Side-chain changes in a nanobody against a Cryobacterium single-stranded DNA-binding protein

The target, a single-stranded DNA-binding protein from Cryobacterium: MTLHTQQSLSGFIASDPQQSVTENGETRFYVRVGQPHFRREDSGSFTVLEPSFHDLVAYRATADRALTRFAKGDSFVAEGYVRNFQFERDGEVVNREEFVAKKIGHDLARTNYDVDRTRRAVAGTERDALAAQKAVLLEAEHARAGSAVLGM

The starting nanobody (VHH): AVQLQASGGGFVQPGGSLRLSCAASGFTISTYDFGWFRQAPGKEREFVSYITARGGSTYYADSVKGRFTISRDNSKNTVYLQMNSLRAEDTATYYCAKASGNLYAIFVESYAYWGQGTQVTVSS

Predicted structure:
Amino acid sequence: MTLHTQQSLSGFIASDPQQSVTENGETRFYVRVGQPHFRREDSGSFTVLEPSFHDLVAYRATADRALTRFAKGDSFVAEGYVRNFQFERDGEVVNREEFVAKKIGHDLARTNYDVDRTRRAVAGTERDALAAQKAVLLEAEHARAGSAVLGM
Amino acid sequence: AVQLQASGGGFVQPGGSLRLSCAASGFTISTYDFGWFRQAPGKEREFVSYITARGGSTYYADSVKGRFTISRDNSKNTVYLQMNSLRAEDTATYYCAKASGNLYAIFVESYAYWGQGTQVTVSS
Repeated sequence: MTLHTQQSLSGFIASDPQQSVTENGETRFYVRVGQPHFRREDSGSFTVLEPSFHDLVAYRATADRALTRFAKGDSFVAEGYVRNFQFERDGEVVNREEFVAKKIGHDLARTNYDVDRTRRAVAGTERDALAAQKAVLLEAEHARAGSAVLGM
Repeated sequence: AVQLQASGGGFVQPGGSLRLSCAASGFTISTYDFGWFRQAPGKEREFVSYITARGGSTYYADSVKGRFTISRDNSKNTVYLQMNSLRAEDTATYYCAKASGNLYAIFVESYAYWGQGTQVTVSS
């Protein structure tokens, strides 16, 4: 069994998110994304070059969540793959590429946010109640069978 | 109240120099990144330079690289922009801003607090 990896893309959201629906009725998320470029100078300073801009899409559950959680200017990291396709425009073949994000998140180092770690307290409370009930039943069984039952 | 006071603008001949100052009050600058932007009449506000708190790394727009130098003096709570070899196209209102830390530095949306502008006019 080997380490499984995927391609990654990082940058910033360069347009307002757009929603659409695929032929199969699946939610589609679309944004332009930008990648910053820098030239390191001999002085140790950086010259800011023009960003490159690209298409990023996501589908289904990833799209549903991304539509309300990303905005223009946000820094992101995505895992997925590049998809290439062609179409005709004005009699010419146009080549396009897009990054299909299987996973997308805010870039931790460039984003101030809190993670909601609320556990399923209702489910946990129900589980705790069931465990307590089982413990009572086990004690009753132990008492009937004598006091020393060693589960070895 | 948090304030940034930009000053040091003026009239200068092509090839001349100016030093802009951005004095902060109501907070200490030492832990924050800062940027300089400029806006010519009828144009969008554009990125000029950026300085980080950590390490003091400096970043420049290609149009000003080699001519402008951003610096900070934490003891004076002030950020500076030294502008040399000024050209007519450098004529603009210059703004300093404190970065929010959430976005890329070239976007105006990445900045939480802005100073009032100071005019720089380069004319023969």

The site lay mostly on the target's strands. In the starting design, binder Thr58 and Tyr60 paired backbone to backbone with the strand carrying target Phe46 and Val48, while binder Asp62 and Lys65 formed salt bridges with target Arg39 and Glu41. The binder's CDR3 loop lay over target Phe12, Pro36, Gly73 and Arg110. Residues are numbered sequentially along each chain, not by an antibody scheme. All structures and effects on binding described here were computed, and none was measured in a laboratory.

The first step, A105I with I106G, was favored by the calculation. Binder Ala105 had made no steady contact, whereas Ile105 grazed target Phe38 and Val48; Gly106 gave up a light touch on target Val48 and Pro51. The pose shifted, bringing binder Asn102, Tyr104 and Glu109 against target Arg110, Pro51 and Lys72, respectively. The pair may have helped the loop settle, and both changes were carried forward.

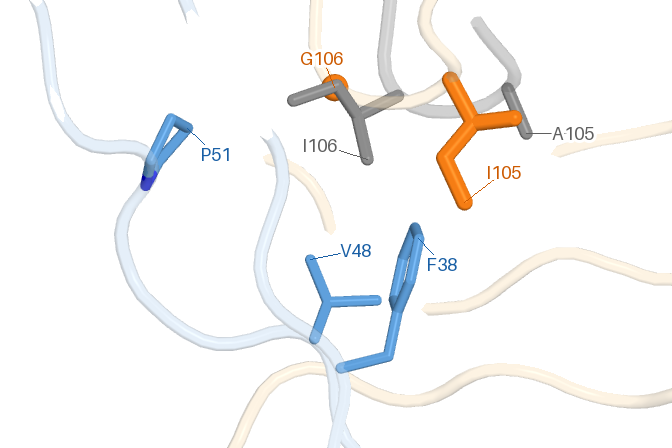
A105I and I106G beside target Phe38, Val48 and Pro51, with old side chains gray, new ones orange and target residues blue. Here and below, any dashes link polar atoms that lie close in one sampled model; only those that persist from model to model count as bonds in the text.

Y59L was predicted to impair binding severely. In the best design so far, binder Tyr59 in CDR2 rested against target Phe38, Phe46 and Val48; with leucine, the nanobody could not be placed reliably. Since leucine is also hydrophobic, this patch probably calls for the reach and flat face of a ring.

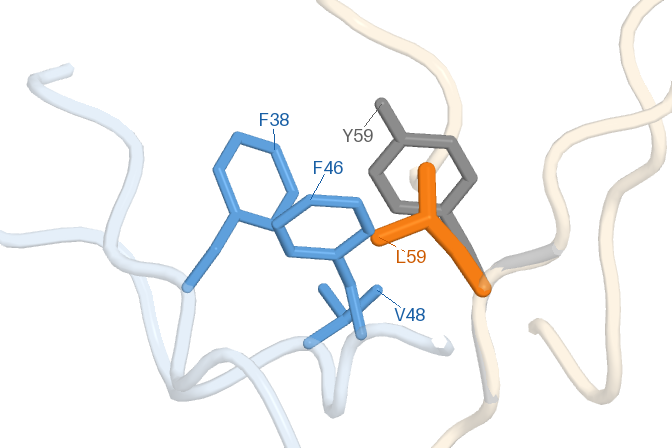
Y59L laid onto the earlier pose, with target Phe38, Phe46 and Val48.

F107L was predicted to improve binding and was kept. Binder Phe107 had touched target Phe12, Ala14 and Lys72. Leucine retained only Phe12, but the backbone of binder Asn102 gained a hydrogen bond to target Arg110. A smaller nonpolar side chain may have let the loop sit better while still covering the target's ring.

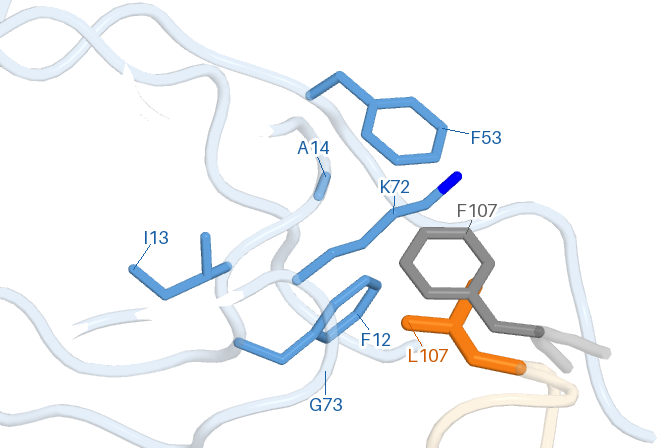
F107L among target Phe12, Ala14, Lys72 and Gly73.

Together, Y59T, Y104P and L107A were strongly disfavored. No dependable pose emerged. The changes removed the binder's ring from the target Phe38 patch, its Tyr104 ring from target Phe12, Pro36 and Pro51, and its leucine from target Phe12. Losing Tyr59 might have been enough, but the effects could not be separated.

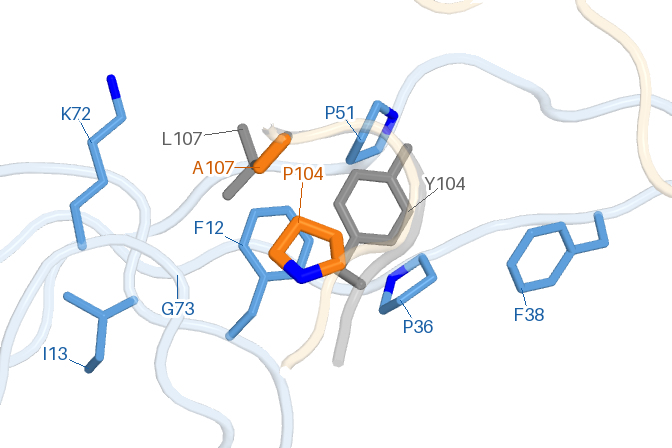
Y104P and L107A laid onto the earlier pose, near target Phe12, Pro36 and Pro51.

Y104H alone was predicted to be highly damaging. Histidine still met target Phe12 but lost the tyrosine's contacts with target Pro36 and Pro51. The binder moved, and its Asn102 bond to target Arg110 disappeared. Prolines stack well on aromatic rings, and the smaller, more polar histidine probably could not span this surface.

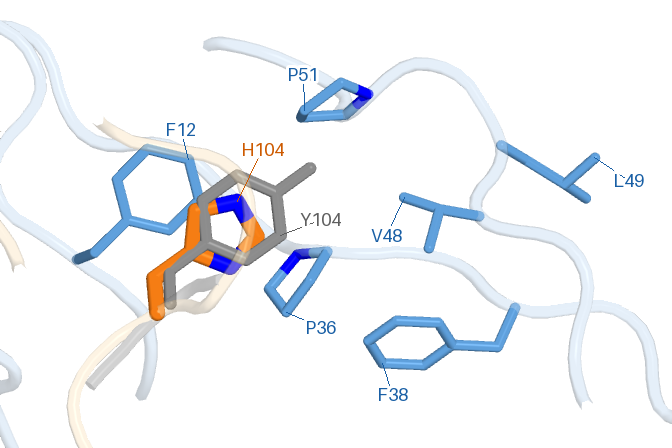
Y104H with target Phe12, Pro36 and Pro51.

The calculation strongly disfavored G55L, L103W and L107S in combination. Binder position 55 made no steady contact before or after. Binder Leu103 had only brushed target Gly73, Ser75 and Arg110, whereas tryptophan pressed against Gly11, Pro36 and Arg110. However, binder Ser107 left target Phe12, and in the shifted pose binder Asn102 traded target Arg110 for Gly73. Added packing at one position did not ensure a better design.

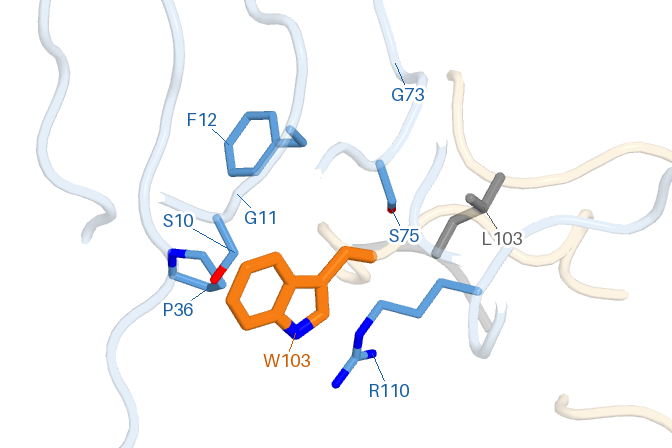
L103W near target Gly11, Pro36 and Arg110.

N102S was predicted to impair binding. Asparagine had both leaned on target Arg110 and bonded to it through the backbone; serine instead hydrogen-bonded to the backbone of target Gly73. Binder Leu103 gained contacts with target Pro36 and Ser75, while binder Tyr104 lost Pro36. The new contacts apparently did not repay the losses.

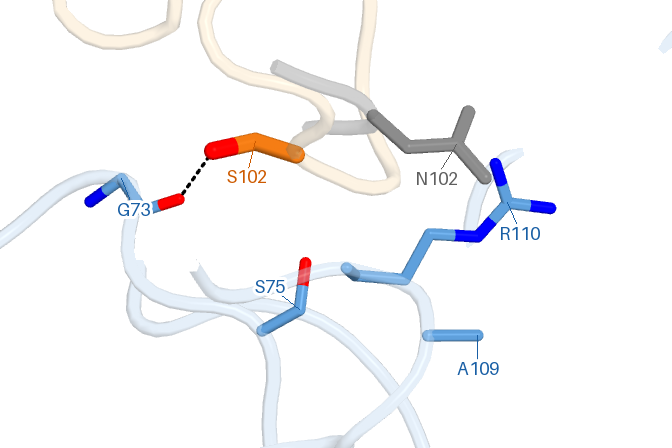
N102S beside target Gly73, Ser75 and Arg110.

Pairing L107Y with V108I was predicted to be very damaging. Tyrosine kept the leucine's contact with target Phe12, added target Ala14 and Lys72, and hydrogen-bonded to the Ala14 backbone. Binder position 108 stayed out of steady contact. These contacts do not explain the result, though it echoed the earlier preference for leucine over phenylalanine.

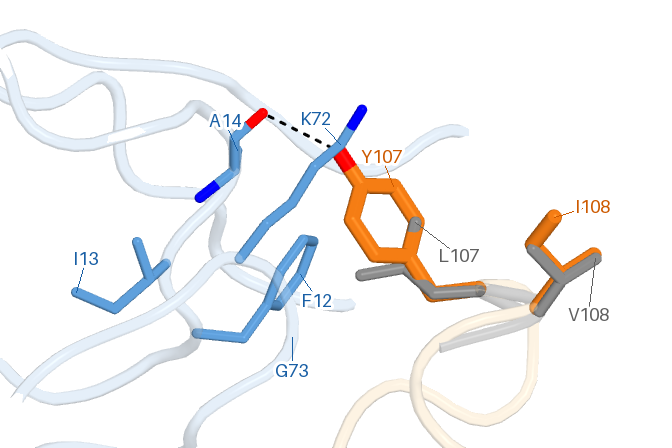
L107Y and V108I with target Phe12, Ala14 and Lys72.

L103Y was disfavored by the calculation. Like leucine, tyrosine only skimmed target Gly73 and Ser75, and it no longer reached target Arg110. The pose shifted and binder Asn102 lost its bond to that arginine, so the ring seems to have displaced the loop without gaining any close packing.

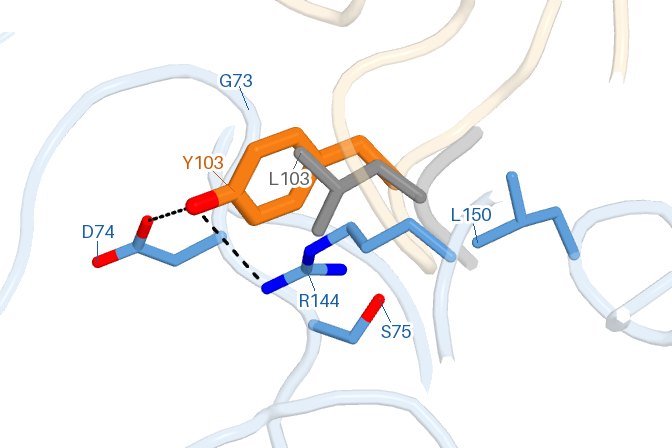
L103Y near target Gly73 and Ser75, with the old binder laid onto the new pose.

L107N was predicted to impair binding greatly. Asparagine left target Phe12 and made only glancing contact with Gly73. As the binder moved, it lost the Asn102 bond to target Arg110 and the Glu109 contact with target Lys72. Asparagine is close to leucine in size, which points to polarity as the problem beside the target's ring.

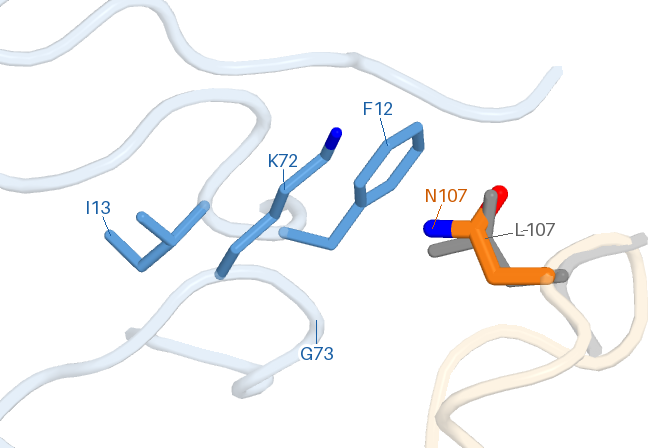
L107N beside target Phe12, Lys72 and Gly73.

The step combining I105L, G106I and E109D was strongly disfavored. Binder Ile105 had lightly touched target Phe38 and Val48, Gly106 had no steady partner, and Glu109 had lain against target Lys72. The variant gave no trustworthy pose. Lost glycine flexibility, a shorter acid or the altered shape at 105 could each have contributed.

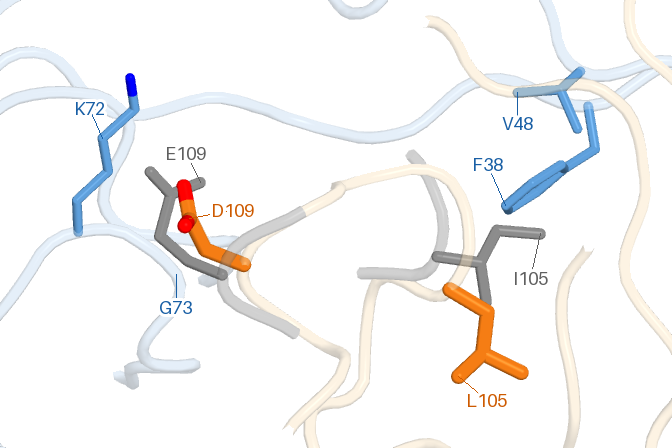
E109D and I105L laid onto the earlier pose, with target Phe38, Val48 and Lys72.

Y59N, L103W and L107Y together were predicted to be severely damaging. Again the binder could not be positioned with confidence. A small polar residue replaced the ring that had covered target Phe38, Phe46 and Val48, a plausible cause, although the bulkier replacements for the CDR3 leucines may also have mattered.

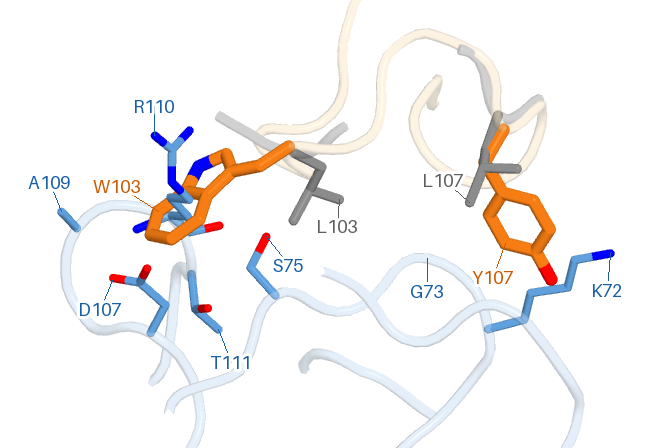
L103W and L107Y laid onto the earlier pose, near target Lys72, Gly73, Ser75 and Arg110.

Y104I with S110T was heavily disfavored. Binder Ile104 kept target Phe12 but exchanged Pro36 and Pro51 for Gly73, which binder position 110 stopped brushing. In the altered pose, binder Asn102 left target Arg110 for a hydrogen bond to Asp74, and binder Glu109 left target Lys72. As with histidine, the result suggests that tyrosine's reach to the prolines mattered.

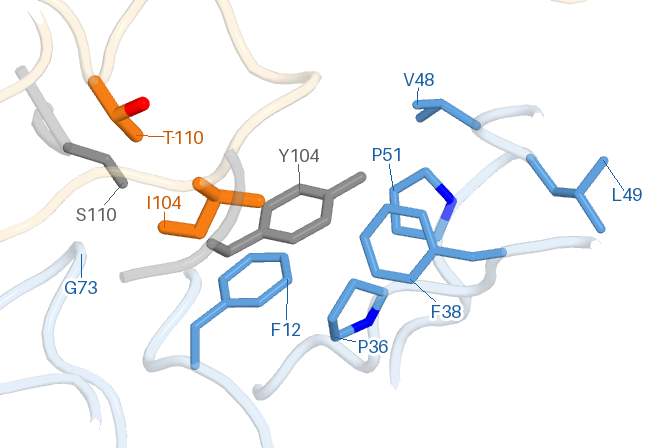
Y104I and S110T with target Phe12, Pro36, Pro51 and Gly73.

L103I with L107Y was predicted to impair binding sharply. Binder Ile103 sat more firmly on target Arg110 than leucine had, and its backbone bonded to target Ser75. Binder Tyr107 added target Lys72 and Gly73 to Phe12. Binder Asn102, however, lost its hold on Arg110. Tyr107 had also appeared in other strongly disfavored variants, making it the likelier cause, though it was not isolated.

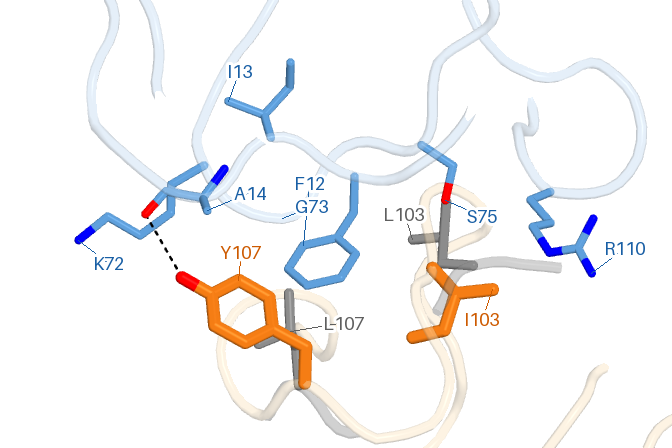
L107Y and L103I among target Phe12, Lys72, Ser75 and Arg110.

The calculation strongly disfavored E109Y. Tyrosine kept the contact with target Lys72 and added Gly73, but the pose shifted, breaking the binder's Asn102 bond to target Arg110 and its Tyr104 contact with target Pro51. A negative charge probably suits the neighboring lysine better than a bulky neutral ring does.

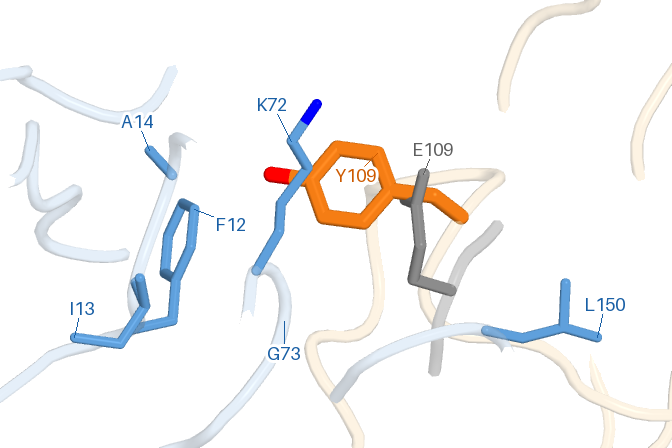
E109Y beside target Lys72 and Gly73.

S57T, L103I and I105P together were predicted to be advantageous, and all were carried forward. Binder Thr57 met target Phe46, where serine had made no steady contact. Light touches gave way to packing for binder Ile103, on target Gly11, Phe12, Pro36 and Arg110, and for binder Pro105, on target Phe38 and Val48. The backbone of binder Gly101 bonded to Arg110, and binder Tyr104 and Leu107 reached target Val48 and Gly73, respectively. Binder Lys65 stopped resting on target Thr47, as did binder Asn102 on Arg110. Closer nonpolar packing may explain the gain, but this step did not separate the changes.

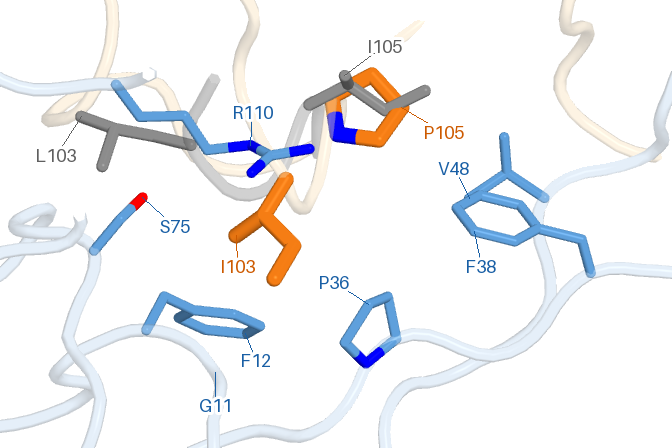
L103I and I105P with target Phe12, Pro36, Phe38, Val48 and Arg110, the old binder laid onto the new pose.

P105L was predicted to be highly damaging relative to the best design so far. Leucine kept target Phe38 but lost Val48. Although binder Lys65 regained target Thr47, binder Gly101, Ile103 and Tyr104 lost their respective contacts with target Arg110, Gly11 and Val48. Losses spread along the loop suggest that proline's constrained backbone had held it in a fitting shape.

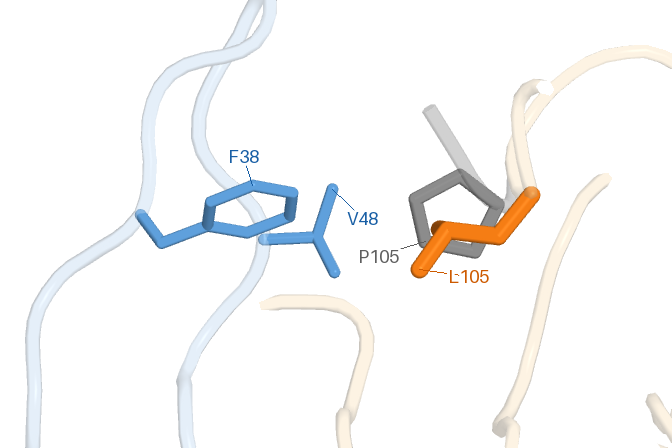
P105L beside target Phe38 and Val48.

The best design overall carried S57T, L103I, A105P, I106G and F107L. It was strongly favored over the start, and its interface was predicted with confidence.

Its sequence: AVQLQASGGGFVQPGGSLRLSCAASGFTISTYDFGWFRQAPGKEREFVSYITARGGTTYYADSVKGRFTISRDNSKNTVYLQMNSLRAEDTATYYCAKASGNIYPGLVESYAYWGQGTQVTVSS

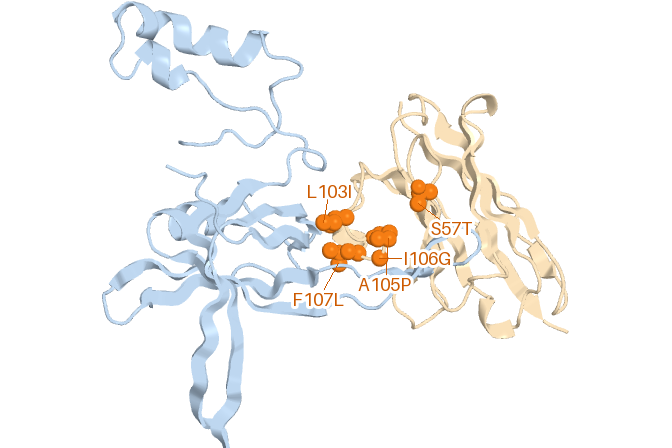
The whole final complex, with the target pale blue, the binder pale orange and side chains that differ from the start as orange spheres.

The predictions favor a binder that pairs its backbone at 58 and 60 with the target's Phe46 to Val48 strand and sets Tyr59 on the adjoining hydrophobic patch. Binder Asp62 and Lys65 supplied salt bridges there, though neither was varied. In CDR3, they favor tyrosine at 104 across target Phe12, Pro36 and Pro51, proline at 105 against target Phe38 and Val48, a medium nonpolar side chain at 107 on target Phe12, and glutamate at 109, which ended in a salt bridge with target Lys72. They also favor asparagine over serine at 102, and a loop backbone able to bond to target Arg110. Binder Thr57, Ile103 and Gly106 have support only in combination with other changes.

The predictions argue against replacing the binder's tyrosine at 59 or 104 with something smaller, leucine in place of Pro105, aromatic rings at 103, 107 or 109, and a small polar residue at 107. Extra contacts at one position generally did not pay when the rest of CDR3 lost its fit.